# Side-chain swaps in an antibody against a SepF homolog

The starting design is an antibody Fv whose heavy-chain loops sit against a helical surface of the cell division protein SepF homolog from Cyanophora paradoxa. All structures and effects on binding are computed, and none has been tested experimentally.

Target: MTFDYTNSFYNYDQYNNKKFDIVVLKPLKEEEIEYYLMQSLDALRINKAVVFNFEHIDYPLAQRILDSLAGATYALGGDKTCIREKLYFFVPKTVKLQAPNNETPSFF

Starting design: VH: QVQLVESGGGVVRPGRSLRLSCAASGFTFSFSAMNWVRQAPGKGLEWVAYINILGTSKYYRDSVKGRFTISRDDSKNTLYLQMNSLRTEDTAVYYCARTDFTPDEDTGELIRRLVWGLGTTVTVSS VL: DIVMTQSPLSLSVTPGEPASISCRSSQSSENEDLNQYLDWYLQKPGHSPQLLIYLVSNRASGVPDRFSGSGSGTEYTLKISRVEAEDVGVYYCMQDTDRYYTFGQGTKLEIK

Computed backbone of the complex, before any changes:
Amino acid sequence: MTFDYTNSFYNYDQYNNKKFDIVVLKPLKEEEIEYYLMQSLDALRINKAVVFNFEHIDYPLAQRILDSLAGATYALGGDKTCIREKLYFFVPKTVKLQAPNNETPSFF
Amino acid sequence: QVQLVESGGGVVRPGRSLRLSCAASGFTFSFSAMNWVRQAPGKGLEWVAYINILGTSKYYRDSVKGRFTISRDDSKNTLYLQMNSLRTEDTAVYYCARTDFTPDEDTGELIRRLVWGLGTTVTVSS
Amino acid sequence: DIVMTQSPLSLSVTPGEPASISCRSSQSSENEDLNQYLDWYLQKPGHSPQLLIYLVSNRASGVPDRFSGSGSGTEYTLKISRVEAEDVGVYYCMQDTDRYYTFGQGTKLEIK
């Protein structure tokens, strides 16, 4: 099941004036993680970018989620970047990611 | 389909022990925090214990602290409750419970719903 | 232990009249964003609990508009503007906390 902000209002009118969609996800509890992982993957499959905020998720669970999302994103031909600690941007293959050189590695 | 099946209940005397098990299927157990909830005959719902996704944090209602231990074995998709020093007030149906989050079909907002097992009955009597 | 306290614990209501149930947590969640995870359930006689209200004030699908929820912080209220015979049962508030879920003790609603 796909959940996003663009579902029922993206009728035939969107065909001629499509906007770039970004899904912003901020789990507040560990119990929400499975849902937000699936939502991220669904979004990337339909060419939406994902901002994932791990602010309330402790290491090492945050690292396990990051590894899963990074692997799936690269398998889909997308890319990712760290915006800041615990704040990541994942893009689908249709989006070219330009980011300044940062202090963290580009892989885990 | 999500299923939670409890076992290990029974009739015991006060001071004895029981171990409850909850077999889980139809979801990713290793990414789920889990709970035990009980309902004494004719009484309300009472949260008993919680274990986080990693099994590193466990919380208990005060009346069972030191007597009950929640644990999980992700390789077997099984949740446990070890109940020691049982008292008559521990008599209840014990449910294992997972919190499920799904979007509302109309609003898209995230709905929290508990997914309950079938329950197993624990009776503590002289 | 964080405790959810419901008041009253029992209501006897004439059909067509309003009812109000309060739910108070003994303390706010360490993460105040979690306070919004306050739900109301109805357990009808012989049935499992049903979700009525989620996120303080949102009615679940199929729930009549005579049910409404409100509140913030540590104090929350469920109101039924006009009680009907089908509303009998036990009402529970439930809150997510930083560390666990907790239920109120339940409020039994009966028809006079």

Numbering runs sequentially along each chain. Heavy-chain Thr28 and Arg98 bond to target Glu34, while heavy-chain Ala33, Tyr50 and Phe101 gather around target Glu31. Heavy-chain Phe31 lies against target Ile33, Glu34, Leu37 and Arg64. Heavy-chain Ile53 and Leu54 cover target Leu61, and heavy-chain Pro103 and Leu110 meet target Tyr35.

Each mutant is built on, and compared with, the best design so far, called the parent.

## Heavy-chain G108Y+L110Y, light-chain Q36W

What do three new aromatic rings do? The mutant is predicted to bind far more weakly. Heavy-chain Leu110 rests on target Tyr35 and Tyr36 in the parent, while the other two sites have no lasting contact. Crowding is possible, but the mutant cannot be placed reliably enough to tell.

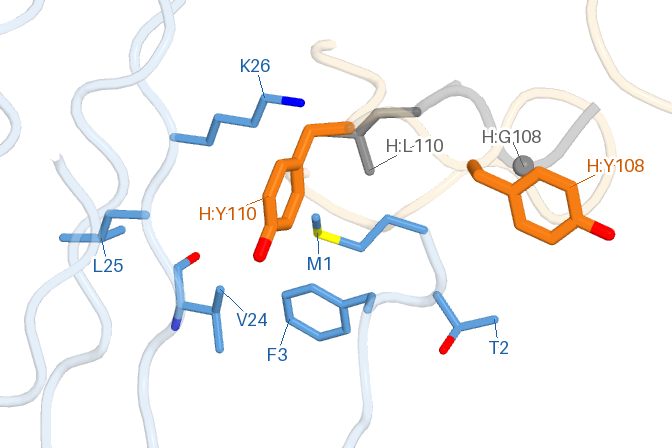
Heavy-chain L110Y+G108Y near target Phe3 and Leu25, with the parent overlaid on the new pose, old side chains gray, new ones orange and target residues blue. Dashes in these pictures mark polar contacts in a single prediction; the text goes by what most predictions agree on, which may be fewer bonds.

## Heavy-chain T28I+L54Y, light-chain Y100D

How do two larger side chains and an added acid fare? They are inferior by the score. Isoleucine lacks the hydroxyl that heavy-chain Thr28 offers target Glu34, and tyrosine replaces a leucine lying on target Pro60 and Leu61. Either could matter, but the new pose is uncertain.

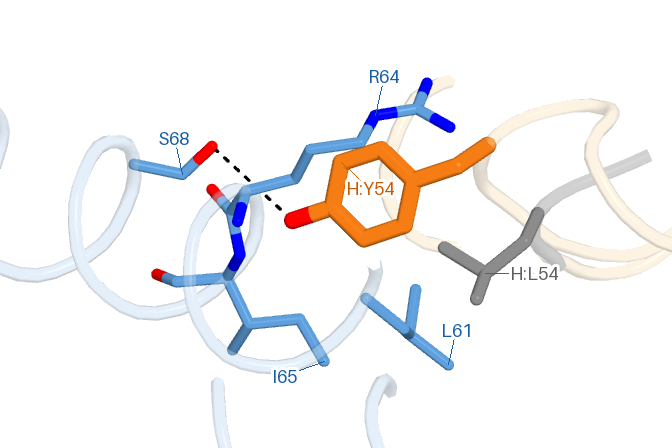
Heavy-chain L54Y near target Leu61, Arg64 and Ile65, with the parent overlaid on the new pose.

## Heavy-chain S57K+P103A, light-chain D96N

What follows from more positive charge and one less proline? Predicted binding is much tighter, and this mutant becomes the parent. The pose shifts, and heavy-chain Ala103 only grazes target Tyr35, where proline was packed. Neither other site has a steady contact before or after, so the contacts leave the gain unexplained. The charge change may suit this glutamate-rich surface.

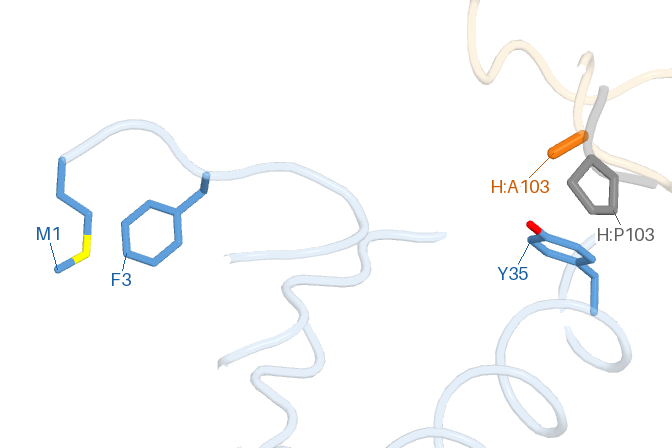
Heavy-chain P103A beside target Met1, Phe3 and Tyr35.

## Heavy-chain F31D+F101N+R112K

What if two phenylalanines turn polar and an arginine becomes lysine? The result is far inferior by the score, with no dependable pose. In the parent, heavy-chain Phe31 covers a largely hydrophobic patch including target Leu37 and Ile65, heavy-chain Phe101 lies on target Glu31 and Glu32, and heavy-chain Arg112 pairs with that same Glu31. Lost nonpolar packing is a plausible cause.

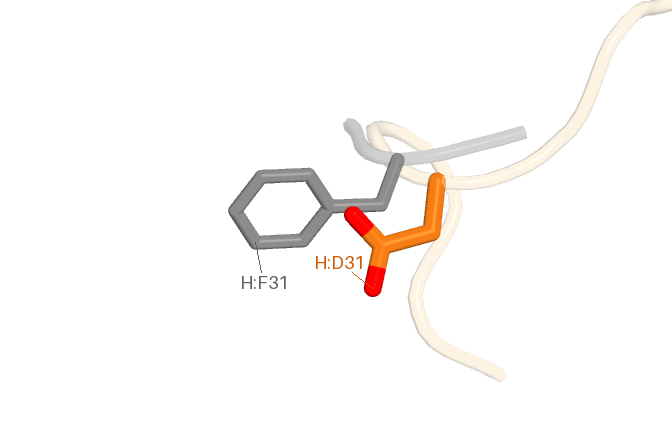
Heavy-chain F31D, with the parent overlaid on the new pose and no target residue near enough to draw.

## Heavy-chain N52S+T99V+F101V, light-chain Y101R

Where do a serine, two valines and an arginine lead? This mutant is predicted to bind more tightly, and all four swaps are carried forward. Light-chain Arg101 forms a salt bridge with target Glu31, where tyrosine had no steady partner. Heavy-chain Val99 packs against that glutamate more fully than threonine did, and heavy-chain residue 101 moves from target Glu31 and Glu32 to Tyr35. Heavy-chain Tyr50 and Ile53 gain hydrogen bonds to target Glu30. No single swap can be credited.

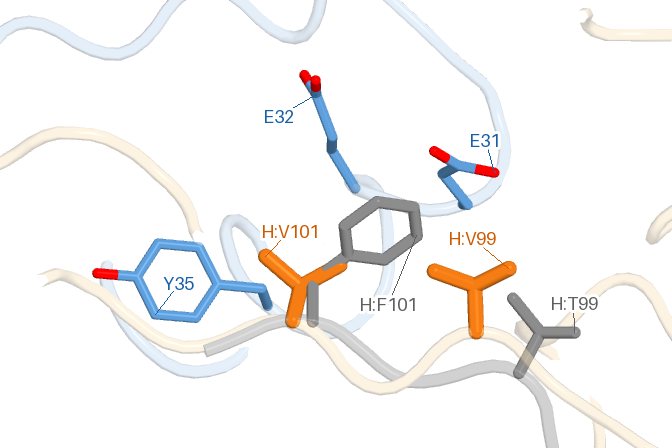
Heavy-chain F101V+T99V with target Glu31, Glu32 and Tyr35.

## Heavy-chain A33V+R113E, light-chain N96D+Y100R

Does rearranging charges while enlarging an alanine matter? Predicted binding hardly changes, so the parent stays. Heavy-chain Val33 gains packing on target Glu30 and Glu31. Light-chain Asp96 forms a salt bridge with target Lys29, but replaces a hydrogen bond to target Glu31 with a close like charge. Gains and losses may cancel.

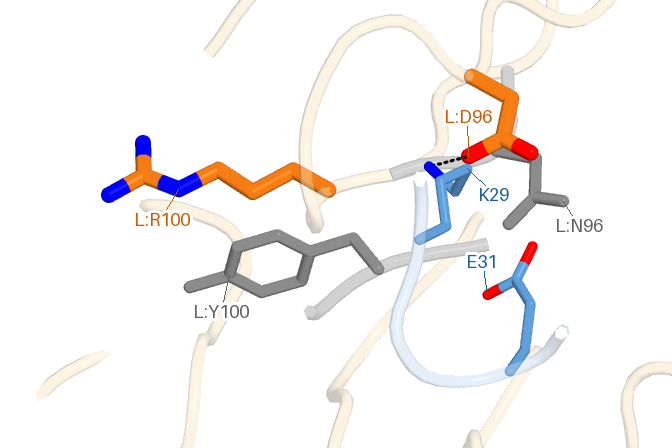
Light-chain N96D+Y100R with target Lys29 and Glu31.

## Heavy-chain T102S, light-chain Q36K+T97A

What comes of trimming two threonines and adding a lysine? Binding is predicted to weaken. These sites touch the target lightly at most, so the effect may be indirect. Heavy-chain Thr28 loses target Glu34 and heavy-chain Phe31 loses target Leu37, although the light chain gains contacts elsewhere.

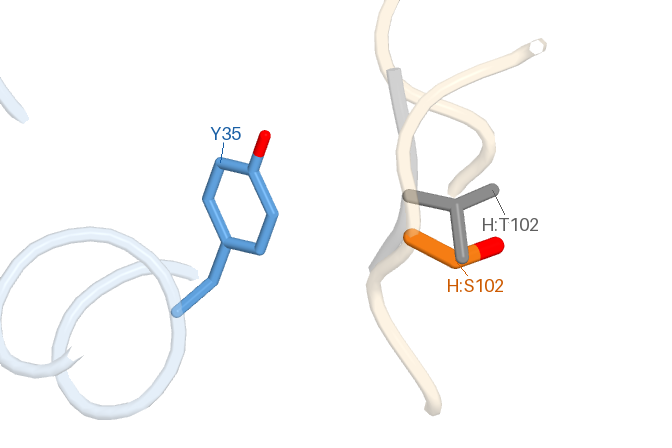
Heavy-chain T102S beside target Tyr35.

## Heavy-chain T28S+S52N, light-chain N96D

How do three modest polar swaps compare with the parent? Together they are inferior by the score. Heavy-chain Ser28 loses threonine's packing and backbone hydrogen bond with target Glu34. Light-chain Asp96 gives up hydrogen bonds to target Lys29 and Glu31, and probably repels the latter.

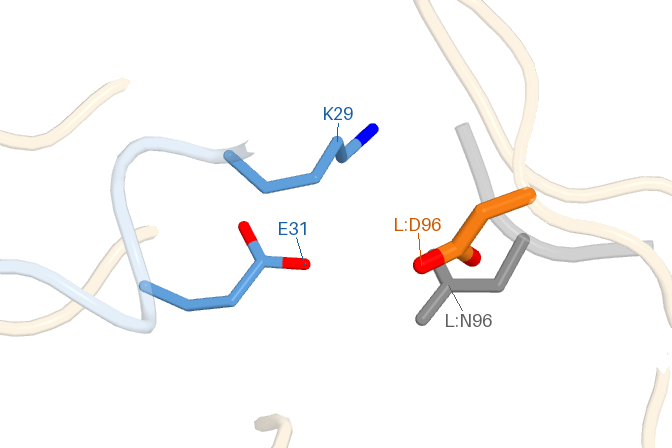
Light-chain N96D near target Lys29 and Glu31, with the parent overlaid on the new pose.

## Heavy-chain T28N+A33I, light-chain D33E

What do an amide, an isoleucine and a longer acid bring? Modelled binding is tighter, making this the new parent. Heavy-chain Ile33 lies against target Glu30 and Glu31, whereas alanine only brushed Glu30. Glutamate has a nonpolar stem, which may explain why a hydrophobic neighbor fits. Heavy-chain Asn28 preserves the contacts with target Glu34, and heavy-chain Ser32 adds a hydrogen bond there. Light-chain Glu33 finds no steady partner.

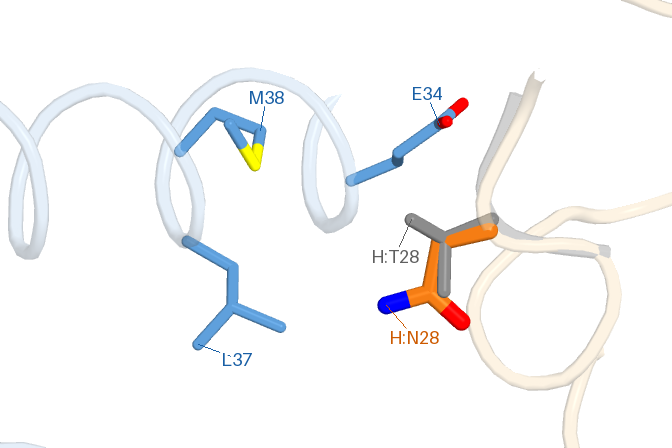
Heavy-chain T28N with target Glu34, Leu37 and Met38.

## Heavy-chain S52R+T102V, light-chain N96E

What happens with a new base, a new acid and a valine? The mutant is expected to bind much more weakly. Heavy-chain Arg52 gains salt bridges to target Glu30 and Asp58, but heavy-chain Asn28 and Ser30 lose their backbone hydrogen bonds to the target. Light-chain Glu96 pairs with target Lys29 while bringing negative charge close to target Glu31. The new bridges apparently cannot offset the costs.

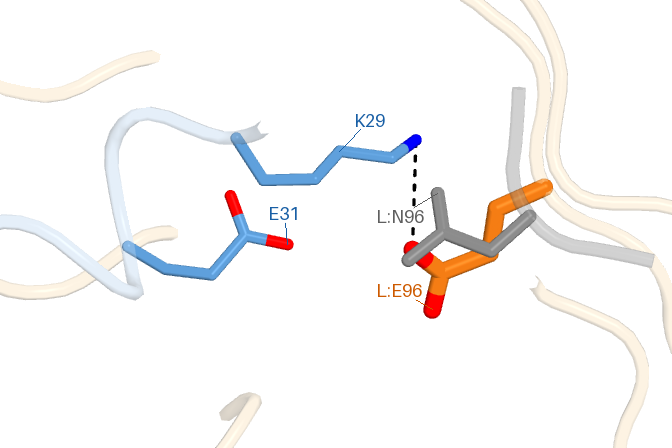
Light-chain N96E near target Lys29 and Glu31, with the parent overlaid on the new pose.

## Heavy-chain N28S+V99T+T102S, light-chain N96D

How does a set of small hydroxyl residues and an aspartate perform? It is inferior by the score. Heavy-chain Ser28 keeps its hold on target Glu34, so the trouble may lie at target Glu31. That residue loses the packing of heavy-chain Val99 and faces an acid at light-chain 96 in place of a hydrogen-bond donor.

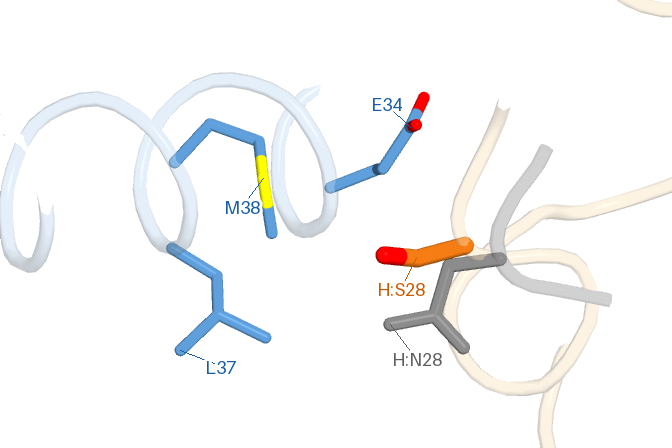
Heavy-chain N28S with target Glu34, Leu37 and Met38.

## Heavy-chain S32N+I33V+T102S, light-chain T97A

Do four small changes in size register? The mutant is about level by the score and is not kept. Heavy-chain Asn32 still hydrogen-bonds to target Glu34, and heavy-chain Val33 still reaches target Glu30 and Glu31. Both seem to do their predecessors' jobs.

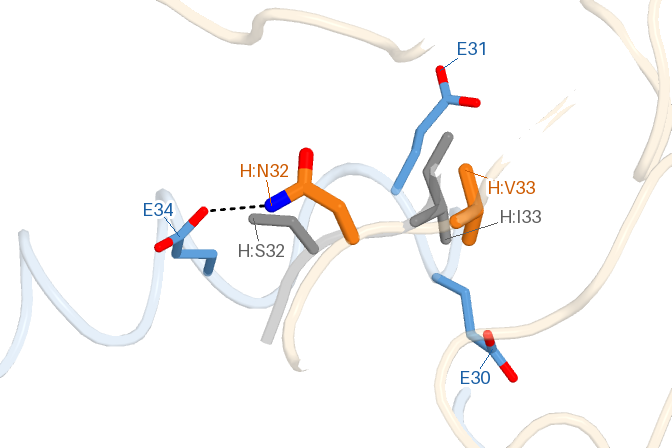
Heavy-chain I33V+S32N with target Glu30, Glu31 and Glu34.

## Heavy-chain F31Y+I33H, light-chain N96R+R101N

What if polar rings arrive while an arginine and an asparagine trade places? Predicted binding falls sharply. Heavy-chain Tyr31 retains its packing and adds hydrogen bonds, and light-chain Arg96 takes over the salt bridge to target Glu31. However, heavy-chain His33 lacks isoleucine's contact with target Glu30, and heavy-chain Ser32 and Asp74 lose their bonds to target Glu34 and Arg64. Burying polar groups may be costly, but the contacts explain this large drop only partly.

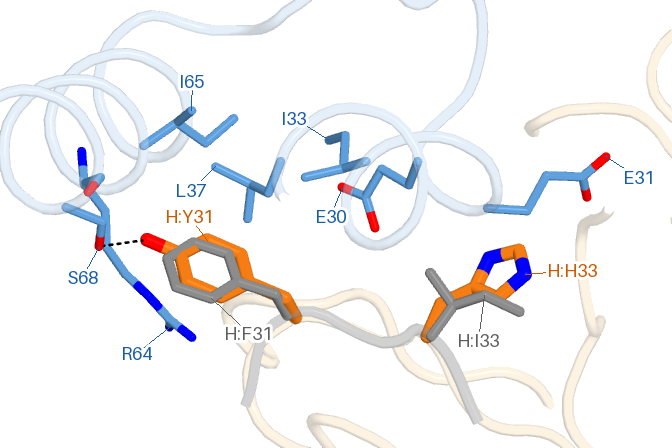
Heavy-chain F31Y+I33H with target Glu30, Glu31, Leu37, Arg64 and Ser68.

## Heavy-chain N28R+F31W, light-chain R101N

How does tryptophan fare with one arginine added and another removed? Predicted binding is about the same, and the parent stands. Heavy-chain Trp31 extends the packing to target Ile33 and Glu34, and heavy-chain Arg28 forms a salt bridge with that glutamate. These gains may balance the lost bridge from light-chain Arg101 to target Glu31.

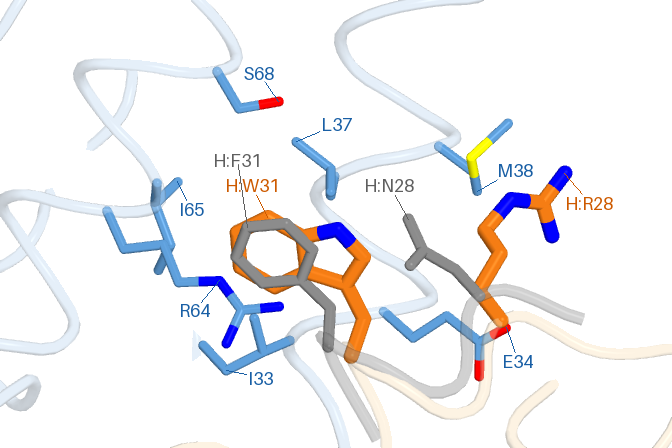
Heavy-chain F31W+N28R with target Ile33, Glu34, Leu37, Met38 and Arg64.

## Heavy-chain F31I+S52F, light-chain R101Q

What does relocating a phenylalanine do alongside a new glutamine? The mutant is far inferior by the score. Heavy-chain Ile31 touches only target Glu34, leaving the patch of target Leu37, Arg64, Ile65 and Ser68. Light-chain Gln101 reduces the salt bridge with target Glu31 to a hydrogen bond. Packing between heavy-chain Phe52 and target Glu30 seems too little to compensate.

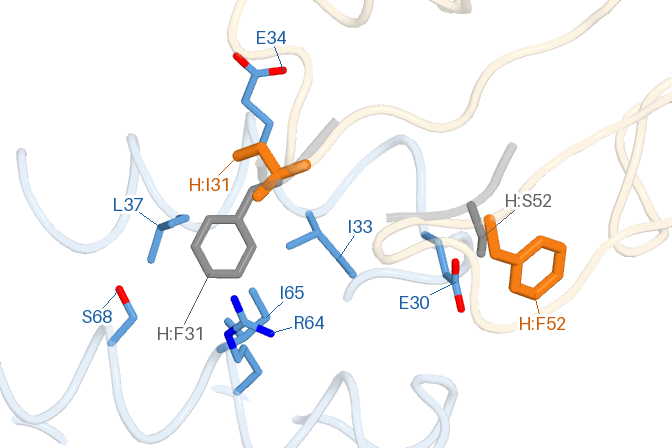
Heavy-chain F31I+S52F with target Glu30, Glu34, Leu37 and Ile65.

## Heavy-chain N28T+I33V+T102S

Do three conservative swaps shift the balance? By the score they make little difference, and the parent remains. Heavy-chain Thr28 maintains the contacts with target Glu34, as heavy-chain Val33 does with target Glu30 and Glu31. Broader packing by heavy-chain Phe31 may offset hydrogen bonds lost elsewhere.

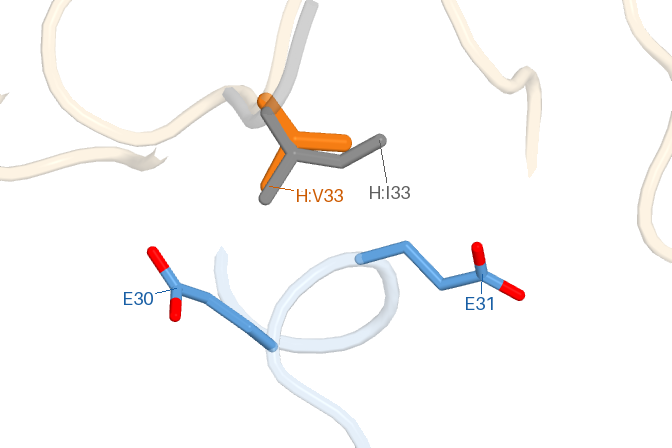
Heavy-chain I33V beside target Glu30 and Glu31.

## Light-chain Q36K+N96D+R101Y

What if two starting residues return with an added lysine? The mutant is predicted to bind more weakly. Light-chain Tyr101 offers target Glu31 a hydrogen bond in place of a salt bridge, and light-chain Asp96 sets a like charge beside it. Although that aspartate pairs with target Lys29, the glutamate's surroundings probably become less favorable.

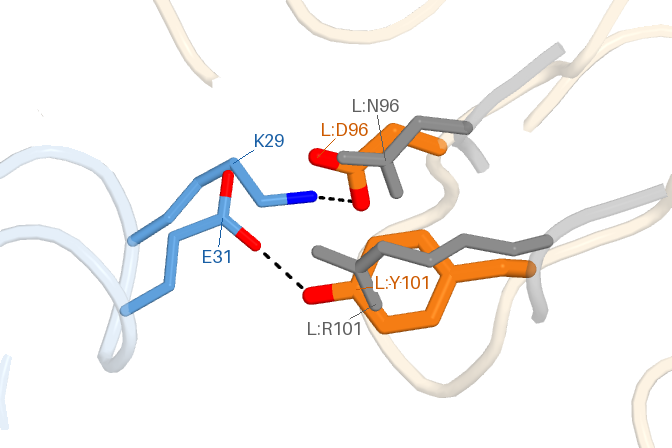
Light-chain N96D+R101Y with target Lys29 and Glu31.

## Heavy-chain N28T+S52N+V99P+V101F

How does a proline combine with three starting residues? The combination is inferior by the score. Heavy-chain Pro99 still meets target Glu31, and heavy-chain Phe101 covers target Glu31 and Glu32 as well as Tyr35, so local contacts give no clear reason. Losses elsewhere may matter, including the salt bridge from heavy-chain Lys57 to target Asp58.

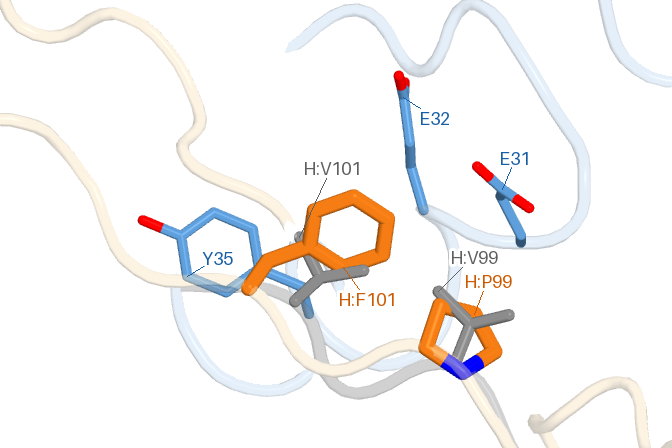
Heavy-chain V101F+V99P with target Glu31, Glu32 and Tyr35.

## Heavy-chain I33A+S52H+I53Y

What results from shrinking one side chain and adding two rings? Modelled binding is much weaker. Heavy-chain Ala33 no longer reaches target Glu30 or Glu31. Heavy-chain Tyr53 keeps target Leu61 but loses target Glu30 and Ile33. Heavy-chain His52 hydrogen-bonds to target Glu30, apparently without making up for the missing packing.

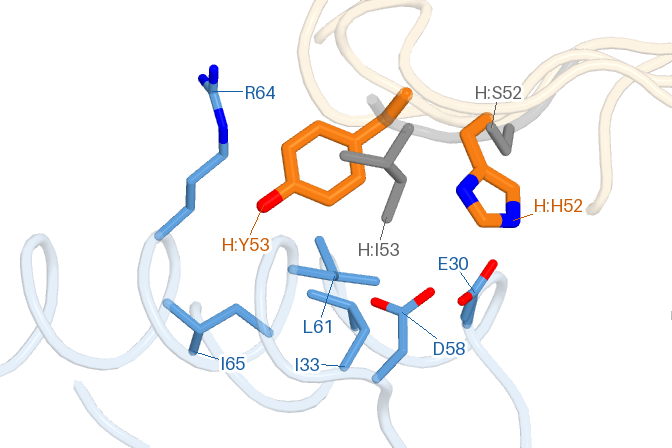
Heavy-chain I53Y+S52H with target Glu30, Ile33, Asp58 and Leu61.

## The resulting design

The best design carries heavy-chain T28N+A33I+N52S+S57K+T99V+F101V+P103A and light-chain D33E+D96N+Y101R. It is predicted to bind far more tightly than the start, through a confidently modelled interface.

Final design: VH: QVQLVESGGGVVRPGRSLRLSCAASGFNFSFSIMNWVRQAPGKGLEWVAYISILGTKKYYRDSVKGRFTISRDDSKNTLYLQMNSLRTEDTAVYYCARVDVTADEDTGELIRRLVWGLGTTVTVSS VL: DIVMTQSPLSLSVTPGEPASISCRSSQSSENEELNQYLDWYLQKPGHSPQLLIYLVSNRASGVPDRFSGSGSGTEYTLKISRVEAEDVGVYYCMQNTDRYRTFGQGTKLEIK

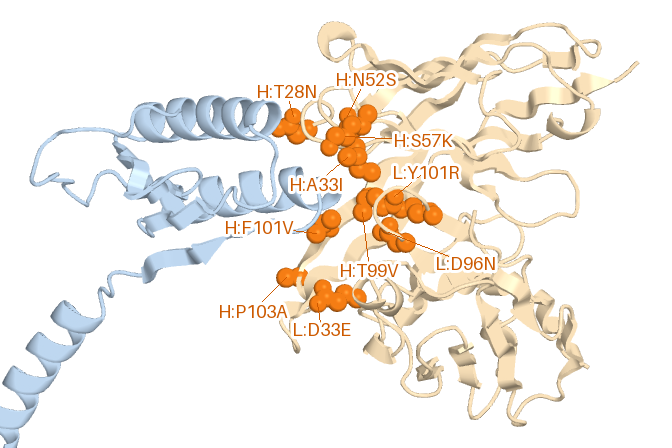
The whole final complex, with the target pale blue, the binder pale orange and side chains that differ from the start as orange spheres.

## What this target wants from a binder

The predictions favor hydrogen-bond donors, positive charges and aliphatic packing around the target's glutamates. Heavy-chain Asn28, Ser32 and Arg98 hold target Glu34, while heavy-chain Arg112 and light-chain Asn96 and Arg101 surround target Glu31. Isoleucine or valine at heavy-chain 33, with heavy-chain Ile53 and Val99, supplies packing on target Glu30 and Glu31.

They also favor a large hydrophobic ring at heavy-chain 31, phenylalanine or perhaps tryptophan, against target Leu37, Arg64 and Ile65. Aliphatic heavy-chain Leu54 covers target Leu61, and heavy-chain Val101 and Leu110 cover target Tyr35.

The predictions generally disfavor an acid at light-chain 96, loss of the ring at heavy-chain 31, and bulky replacements at heavy-chain 52 to 54 or 110. Because every swap came with others, these preferences are inferences from combinations.